Engineer: The target is a CENP-V/GFA domain-containing protein from the unclassified SAR116 cluster.

Target sequence: MKHYTGGCHCGQVRYQTSAELRPIIICHCRDCMKIIGNSIAATSAPEAEVEITETSLKWYRSSEIAERGFCSHCGASLFYRPTGTGRLAITAGTLDDASGLSCVGQIYAVSHPGFSPLPEGLQHVDDLYHQNKQTSDDDSSRW

Starting minibinder: SSSSSDEAVEELMKNFSKEELKFIVEDMFDFARERLASLARKGDGDGDEEEIEELEEMIEFILALMSYLS

The two are predicted to dock like this:
């Protein structure tokens, strides 16, 4: 049974969980870019199953529907908490040992500012949305 | 529309398990909603109308995928 631990750079925010962490997904959206300074690579677990021990954890309400957890001492971004989901996203780089996780996809690649190449060999899920939107106009039943 | 959505789902199922897809579309949903909320809070921003409309259409597509995967 896998047990995960992690935390910020200075050690003042630590977390642990025995929940199964989902595969890592990379998000290139503009809000992630502005908050992290890059894309976010994240996993998640049910929030109730993540134990947090901290002295410096703060929450930035980034929108009406989400909060971003960070260490106010060292600046590390650790968590994304979407309202009403019961799940807590965890930045993959703050895990002590991520060797049991794989990155399986990326989303919002079109929002990437272009300062680096996108990860190669990783499926772009939102590209299928754009393909679907363009091809739906060819449906003759809908003319 | 149905044929394009079926093809998109079929292609995704070749590369992802159903469980993986559920997590992927949930993340897409969360971040799209947050982007939309951010643009609405910015208020009367010039040129935001096209992005808002695109996000609303994308959210409809995501909801259809979530329903299929449920």
């Amino acid at each position: 049974m896998k047990h995960y631990t992690g935390g910020c750079h200075c050690g003042q925010v630590r977390y642990q969980t025995s929940a199964e962490l989902r595969p890592i997904i990379i998000c290139h959206c503009r809000d992630c870019m502005k908050i992290i300074g890059n894309s976010i690579a994240a996993t998640s677990a049910p929030e109730a199953e993540v134990e947090i021990t901290e002295t410096s954890l703060k929450w930035y309400r980034s929108s009406e529907i989400a909060e971003r957890g960070f260490c106010s001492h060292c600046g590390a971004s650790l968590f994304y908490r979407p309202t009403g989901t019961g799940r807590l996203a965890i930045t993959a780089g703050t895990l002590d040992d991520a060797s049991g996780l794989s990155c399986v996809g990326q989303i919002y690649a079109v929002s990437h500012p272009g300062f680096s190449p996108l990860p190669e060999g990783l499926q772009h899920v939102d590209d299928l949305y754009h393909q679907n939107k363009q091809t739906s106009d060819d449906d003759s039943s809908r003319w | 529309s149905s044929s394009s959505s079926d093809e998109a789902v079929e292609e995704l199922m070749k590369n992802f398990s159903k469980e993986e897809l559920k997590f992927i579309v949930e993340d897409m949903f969360d971040f799209a909603r947050e982007r939309l909320a951010s643009l609405a809070r910015k208020g009367d921003g010039d040129g935001d109308e096209e992005e808002i409309e695109e996000l609303e259409e994308m959210i409809e597509f995501i909801l259809a995928l979530m329903s299929y995967l449920s």

All structures and binding outcomes here are computed by a model rather than measured.

The first mutant is E34N, in binder helix 2. What does the glutamate do, and how does asparagine compare?

Analyst: E34 hydrogen-bonds to target S62, S63 and Y80, lies against I65 and forms a salt bridge with R68. Computed binding goes down. The model cannot place this mutant reliably, so its contacts are unknown, but a neutral amide probably cannot replace the charge pairing with R68.

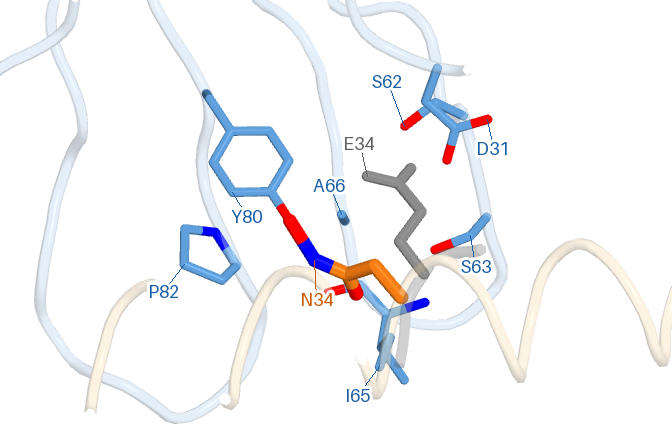
E34N near target S62, S63 and Y80, with the old side chain gray, the new one orange and target residues blue. Only one of the repeated predictions is pictured each time, with dashes for its possible hydrogen bonds; the text follows the consensus of the predictions, so the two can differ.

Engineer: What about F31H? The phenylalanine sits against target C27, C29, C32, Y80 and Y108.

Analyst: It is predicted to improve binding and becomes the baseline. Histidine keeps C27, C29 and Y80, while binder E26 gains a salt bridge to target R87 and binder D27 meets I107. A smaller, more polar ring may settle better beside the cysteines.

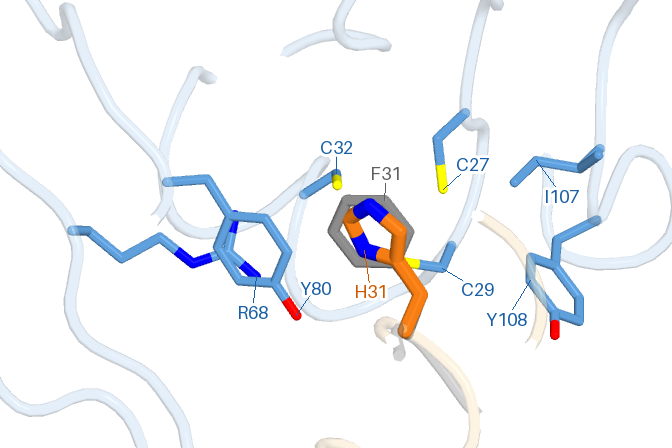
F31H beside target C27, C29, C32, Y80 and Y108.

Engineer: Next come S4T, I24L and E34L together. S4 grazes target N132, I24 touches I25 and V125, and E34 has its polar network.

Analyst: This is a far poorer predicted binder. T4 has no lasting contact, and L24 adds target V104 and G105. L34 rests on I65, A66 and Y80 without the hydrogen bonds or the R68 bridge. That loss is the likeliest cause, though the edits aren't separated.

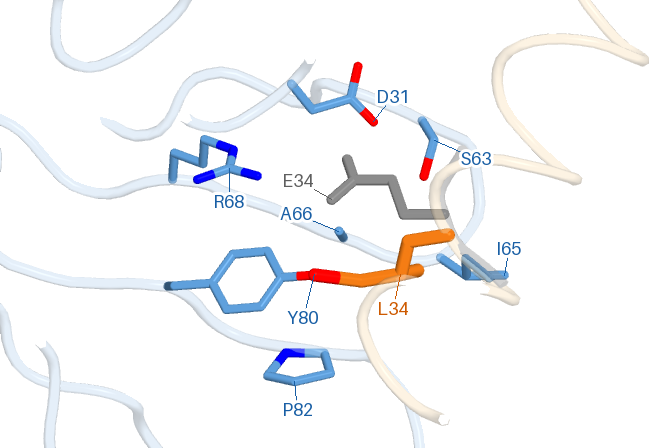
E34L among target I65, A66, R68 and Y80.

Engineer: And N15R, in helix 1, where asparagine touches target Q123?

Analyst: Predicted binding is improved, so R15 joins H31 in the baseline. Arginine keeps Q123, hydrogen-bonds to the target's H124 backbone and forms a salt bridge with D127. Its length and positive charge seem to bring these partners within reach.

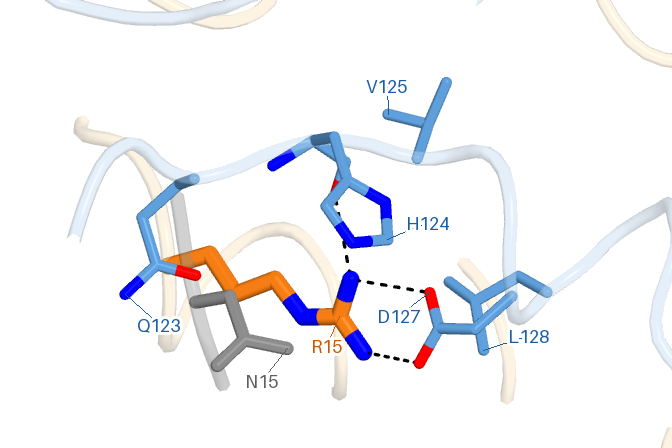
N15R alongside target Q123, H124 and D127.

Engineer: In helix 3, M58 lies against target Y108 and Y129. How does M58H fare?

Analyst: Predicted binding is essentially unchanged, and the baseline stays. Histidine touches both tyrosines and hydrogen-bonds to Y108, perhaps only repaying the cost of putting a polar group there.

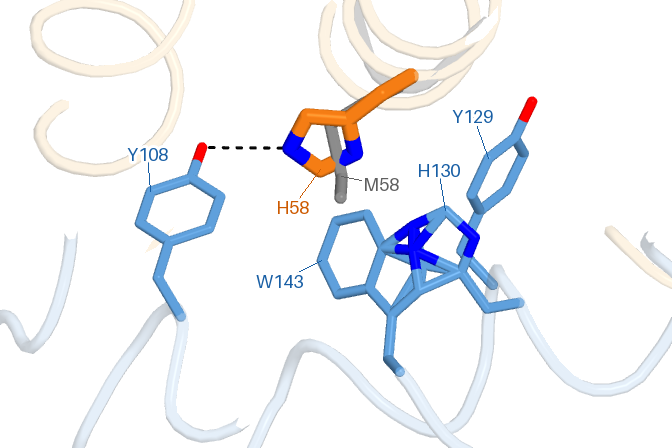
M58H near target Y108 and Y129.

Engineer: What does E11Q do? E11 leans on target L128.

Analyst: Computed binding holds about level. Glutamine leans on L128 too, suggesting that this contact doesn't need the charge.

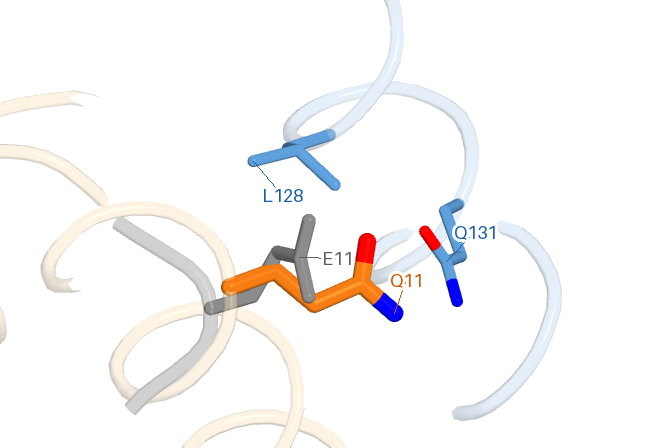
E11Q beside target L128 and Q131.

Engineer: Then F29M, where the phenylalanine only brushes target Y108?

Analyst: The two designs are comparable by the score. Methionine's contact is just as faint, so the position probably contributes little directly.

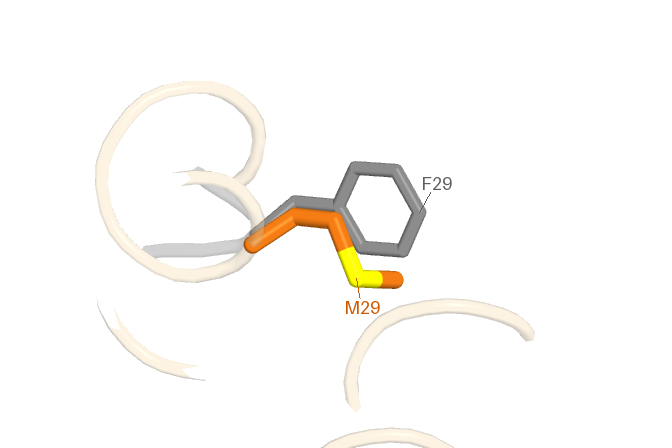
F29M, with no target residue close enough to draw.

Engineer: Now S1G, S4E and M58H. Neither serine has a lasting target contact, and M58 sits on the two tyrosines.

Analyst: There is no clear change in predicted binding. G1 and E4 stay unengaged. H58 again bonds to target Y108 and also reaches W143, with no evident benefit.

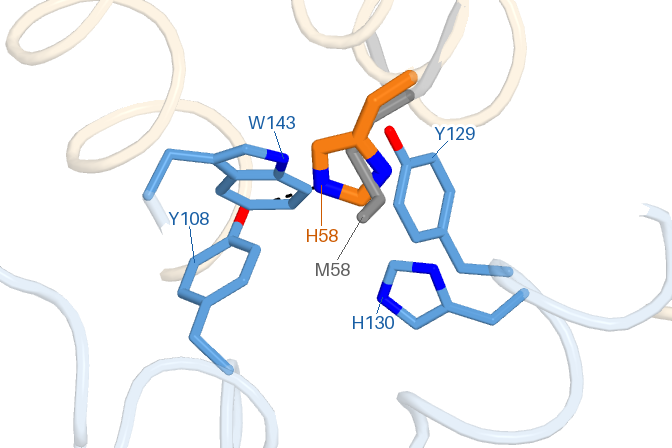
M58H with target Y108, Y129 and W143.

Engineer: How about E34L, E57I and F61T? E34 bridges to target R68, E57 skims Y129, and F61 rests against Y129.

Analyst: Computed binding goes down sharply. L34 again lacks the polar network, I57 makes no stable contact, and T61 only grazes target L128. Losing both the acid and the aromatic ring could matter, but their shares can't be separated.

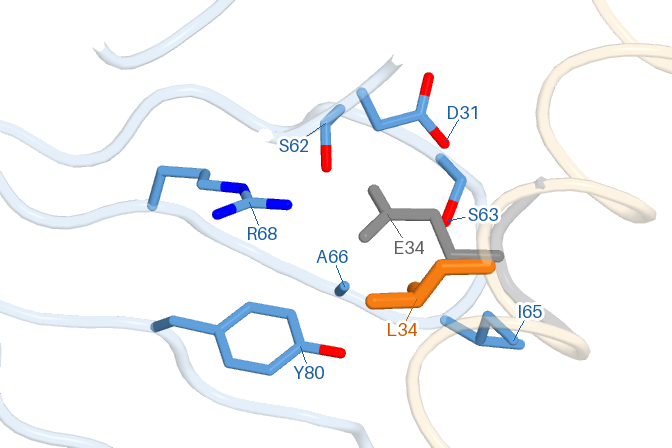
E34L near target S62, S63, R68 and Y80.

Engineer: Take D30E. The binder's aspartate touches target P82 and pairs with R87, and its backbone hydrogen-bonds to Y80.

Analyst: The mutant is inferior by the score. Glutamate retains Y80 and P82, but both it and binder E26 lose their bridges to R87. The extra methylene may fit this spot poorly despite the identical charge.

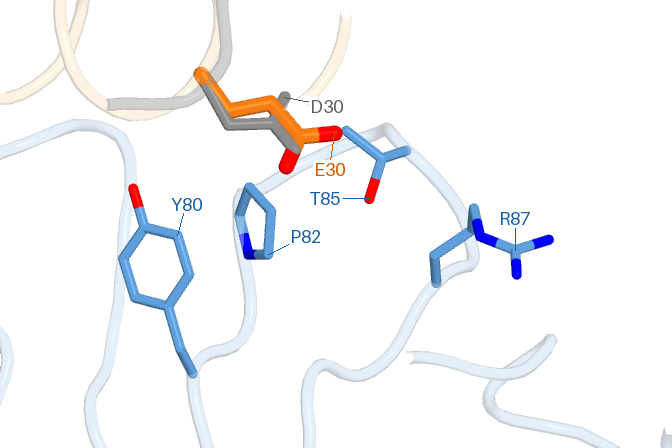
D30E beside target Y80, P82 and R87.

Engineer: What of F23W, M58H and M66Q? F23 touches target R22 and P23, M58 the tyrosines, and M66 nothing consistently.

Analyst: Predicted binding stays much the same. W23 adds target R87, H58 adds its Y108 bond and W143, and Q66 remains free. Binder E26 and D30 lose their R87 bridges here too, so that loss alone may not explain D30E.

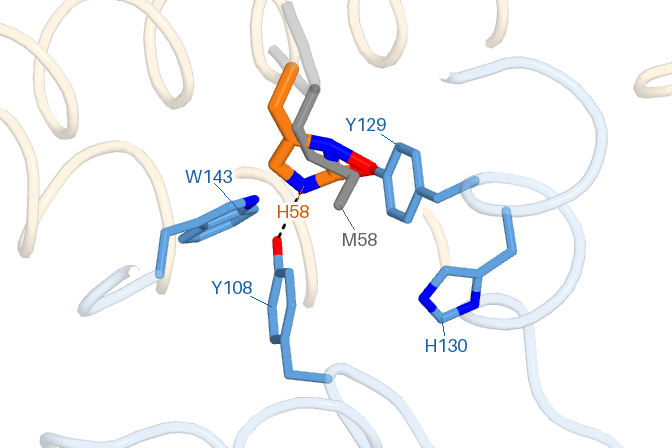
M58H close to target Y108, Y129 and W143.

Engineer: R35P follows. The arginine lies against target R30, despite their like charges, and forms a salt bridge with target D31.

Analyst: It is predicted to impair binding severely. Proline makes only glancing contact with D31, and binder H31 loses target C29. Besides removing the bridge, proline lacks a backbone NH and probably distorts helix 2.

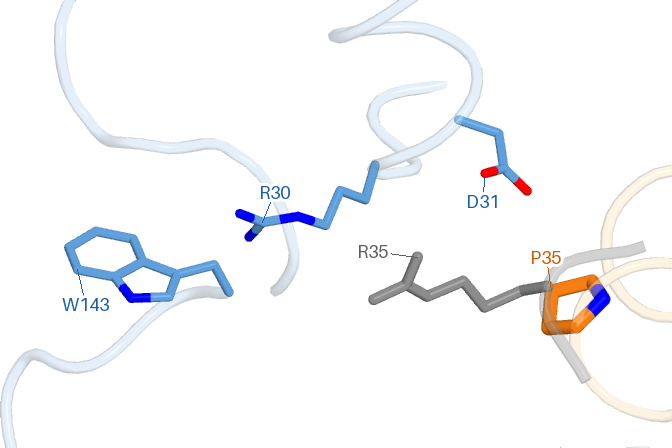
R35P facing target R30 and D31.

Engineer: And E11M, R15H and E50M? E11 touches target L128, R15 engages Q123, H124 and D127, and E50 has no regular partner.

Analyst: Predicted binding is greatly reduced. The modelled arrangement is too uncertain to read contacts from. Losing arginine's charge is a plausible cause, but any of the edits could contribute.

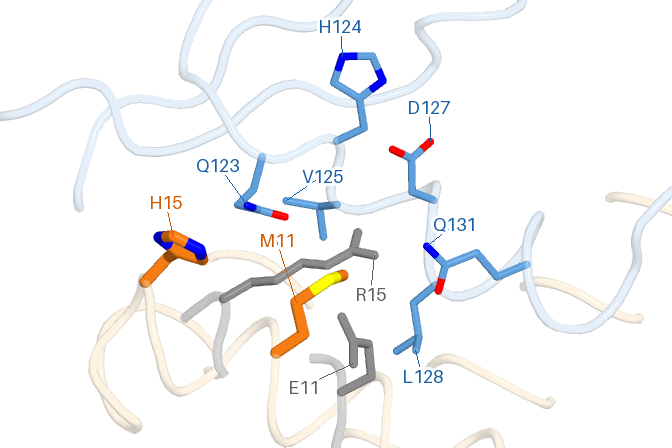
R15H and E11M near target Q123, H124, D127 and L128.

Engineer: What happens with A32K? The alanine makes marginal contact with target Y108.

Analyst: The result is a much poorer predicted binder. Lysine presses against Y108, while binder R15 and R35 lose their bridges to target D127 and D31. A long, charged side chain may crowd this site and shift the binder.

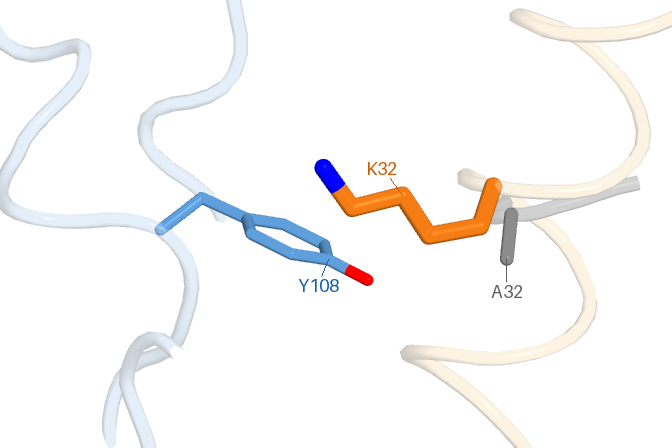
A32K next to target Y108.

Engineer: Next are A8I, M13F and E34D. A8 skims target L128, M13 has no persistent contact, and E34 holds S62, S63, Y80 and R68.

Analyst: This mutant is superior by the score, and all three edits enter the baseline. I8 meets target N132 and W143, and binder S5, V9 and A64 also gather around W143. F13 stays off the target. D34 loses S62 and sits near the like-charged target D31, but keeps its bonds to S63, Y80 and R68. Enclosing the tryptophan while retaining the acid could explain the gain, though no edit is isolated.

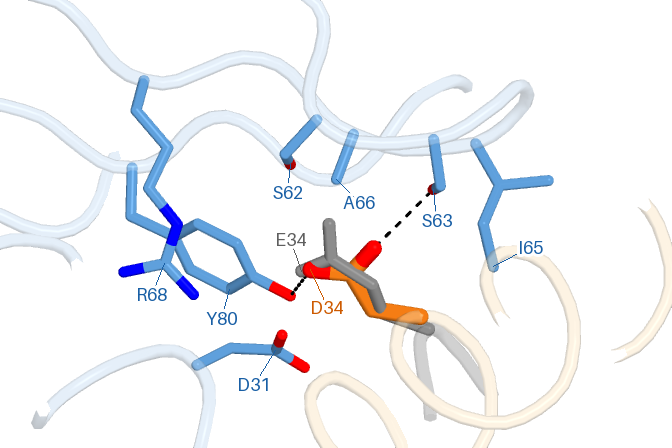
E34D among target D31, S63, R68 and Y80.

Engineer: What about F23W alone, replacing the ring against target R22 and P23?

Analyst: Computed binding hardly moves, so F23 stays. Tryptophan keeps both contacts and reaches target R87, while binder E26 and D30 lose their bridges to it. The effects may cancel.

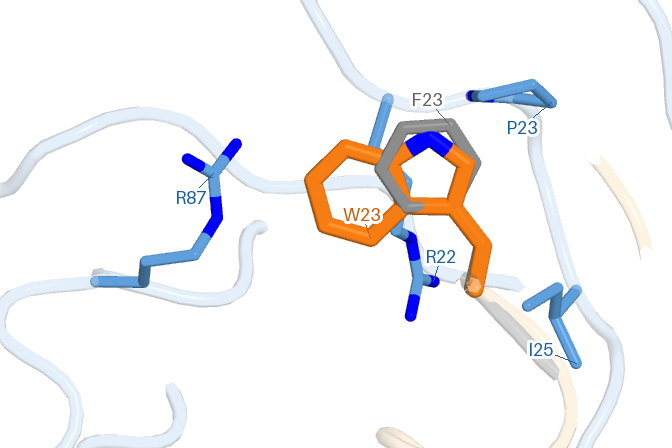
F23W beside target R22, P23 and R87.

Engineer: And R15H alone? Arginine now touches target Q123 and L128 and bonds to H124 and D127.

Analyst: Predicted binding is reduced. Histidine keeps only Q123, and binder S5 and V9 slip away from target W143. Like the original asparagine, it seems to lack the reach and charge to engage D127.

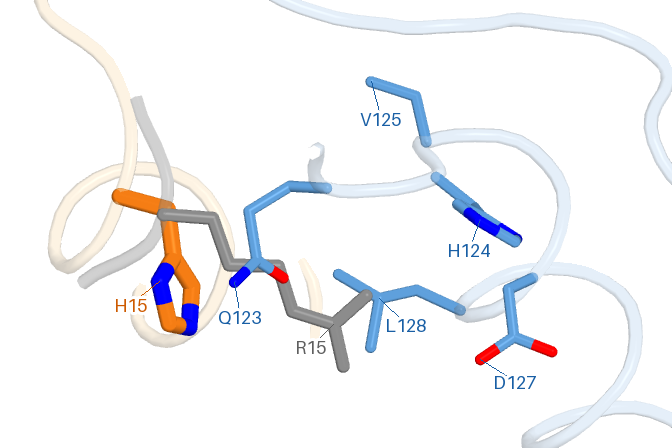
R15H near target Q123, H124 and D127.

Engineer: Which design is best overall?

Analyst: The one carrying A8I, M13F, N15R, F31H and E34D. It is a far better predicted binder than the start, with a confidently modelled interface.

Final sequence: SSSSSDEIVEELFKRFSKEELKFIVEDMFDHARDRLASLARKGDGDGDEEEIEELEEMIEFILALMSYLS

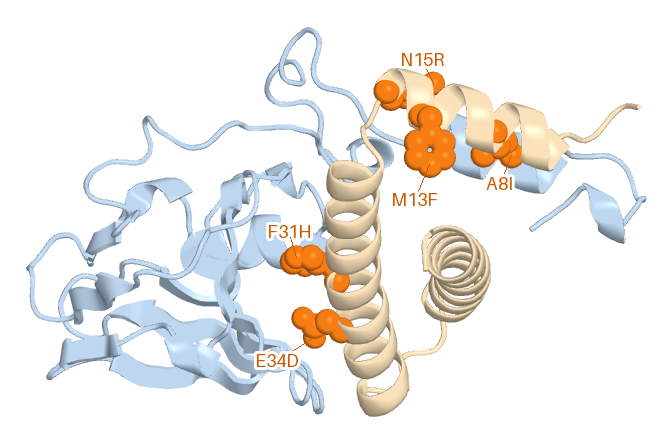
The final complex, with the target pale blue, the binder pale orange and side chains that differ from the start as orange spheres.

Engineer: So what does this target want from a binder?

Analyst: In helix 2, the predictions favor an acid at 34 facing target R68, S63 and Y80, histidine over phenylalanine at 31 beside the cysteines, and aspartate over glutamate at 30. They also favor keeping a small alanine at 32, and arginine at 35 opposite target D31.

In helix 1, they favor arginine at 15, reaching target D127 and the H124 backbone. Nonpolar I8, V9, F61 and A64 around target W143 look useful, though that evidence is indirect. Binder positions 11, 23, 29 and 58 tolerate the replacements tried.

The changes to avoid, by these predictions, are a neutral side chain at 34, a shorter one at 15, lysine at 32 and proline at 35.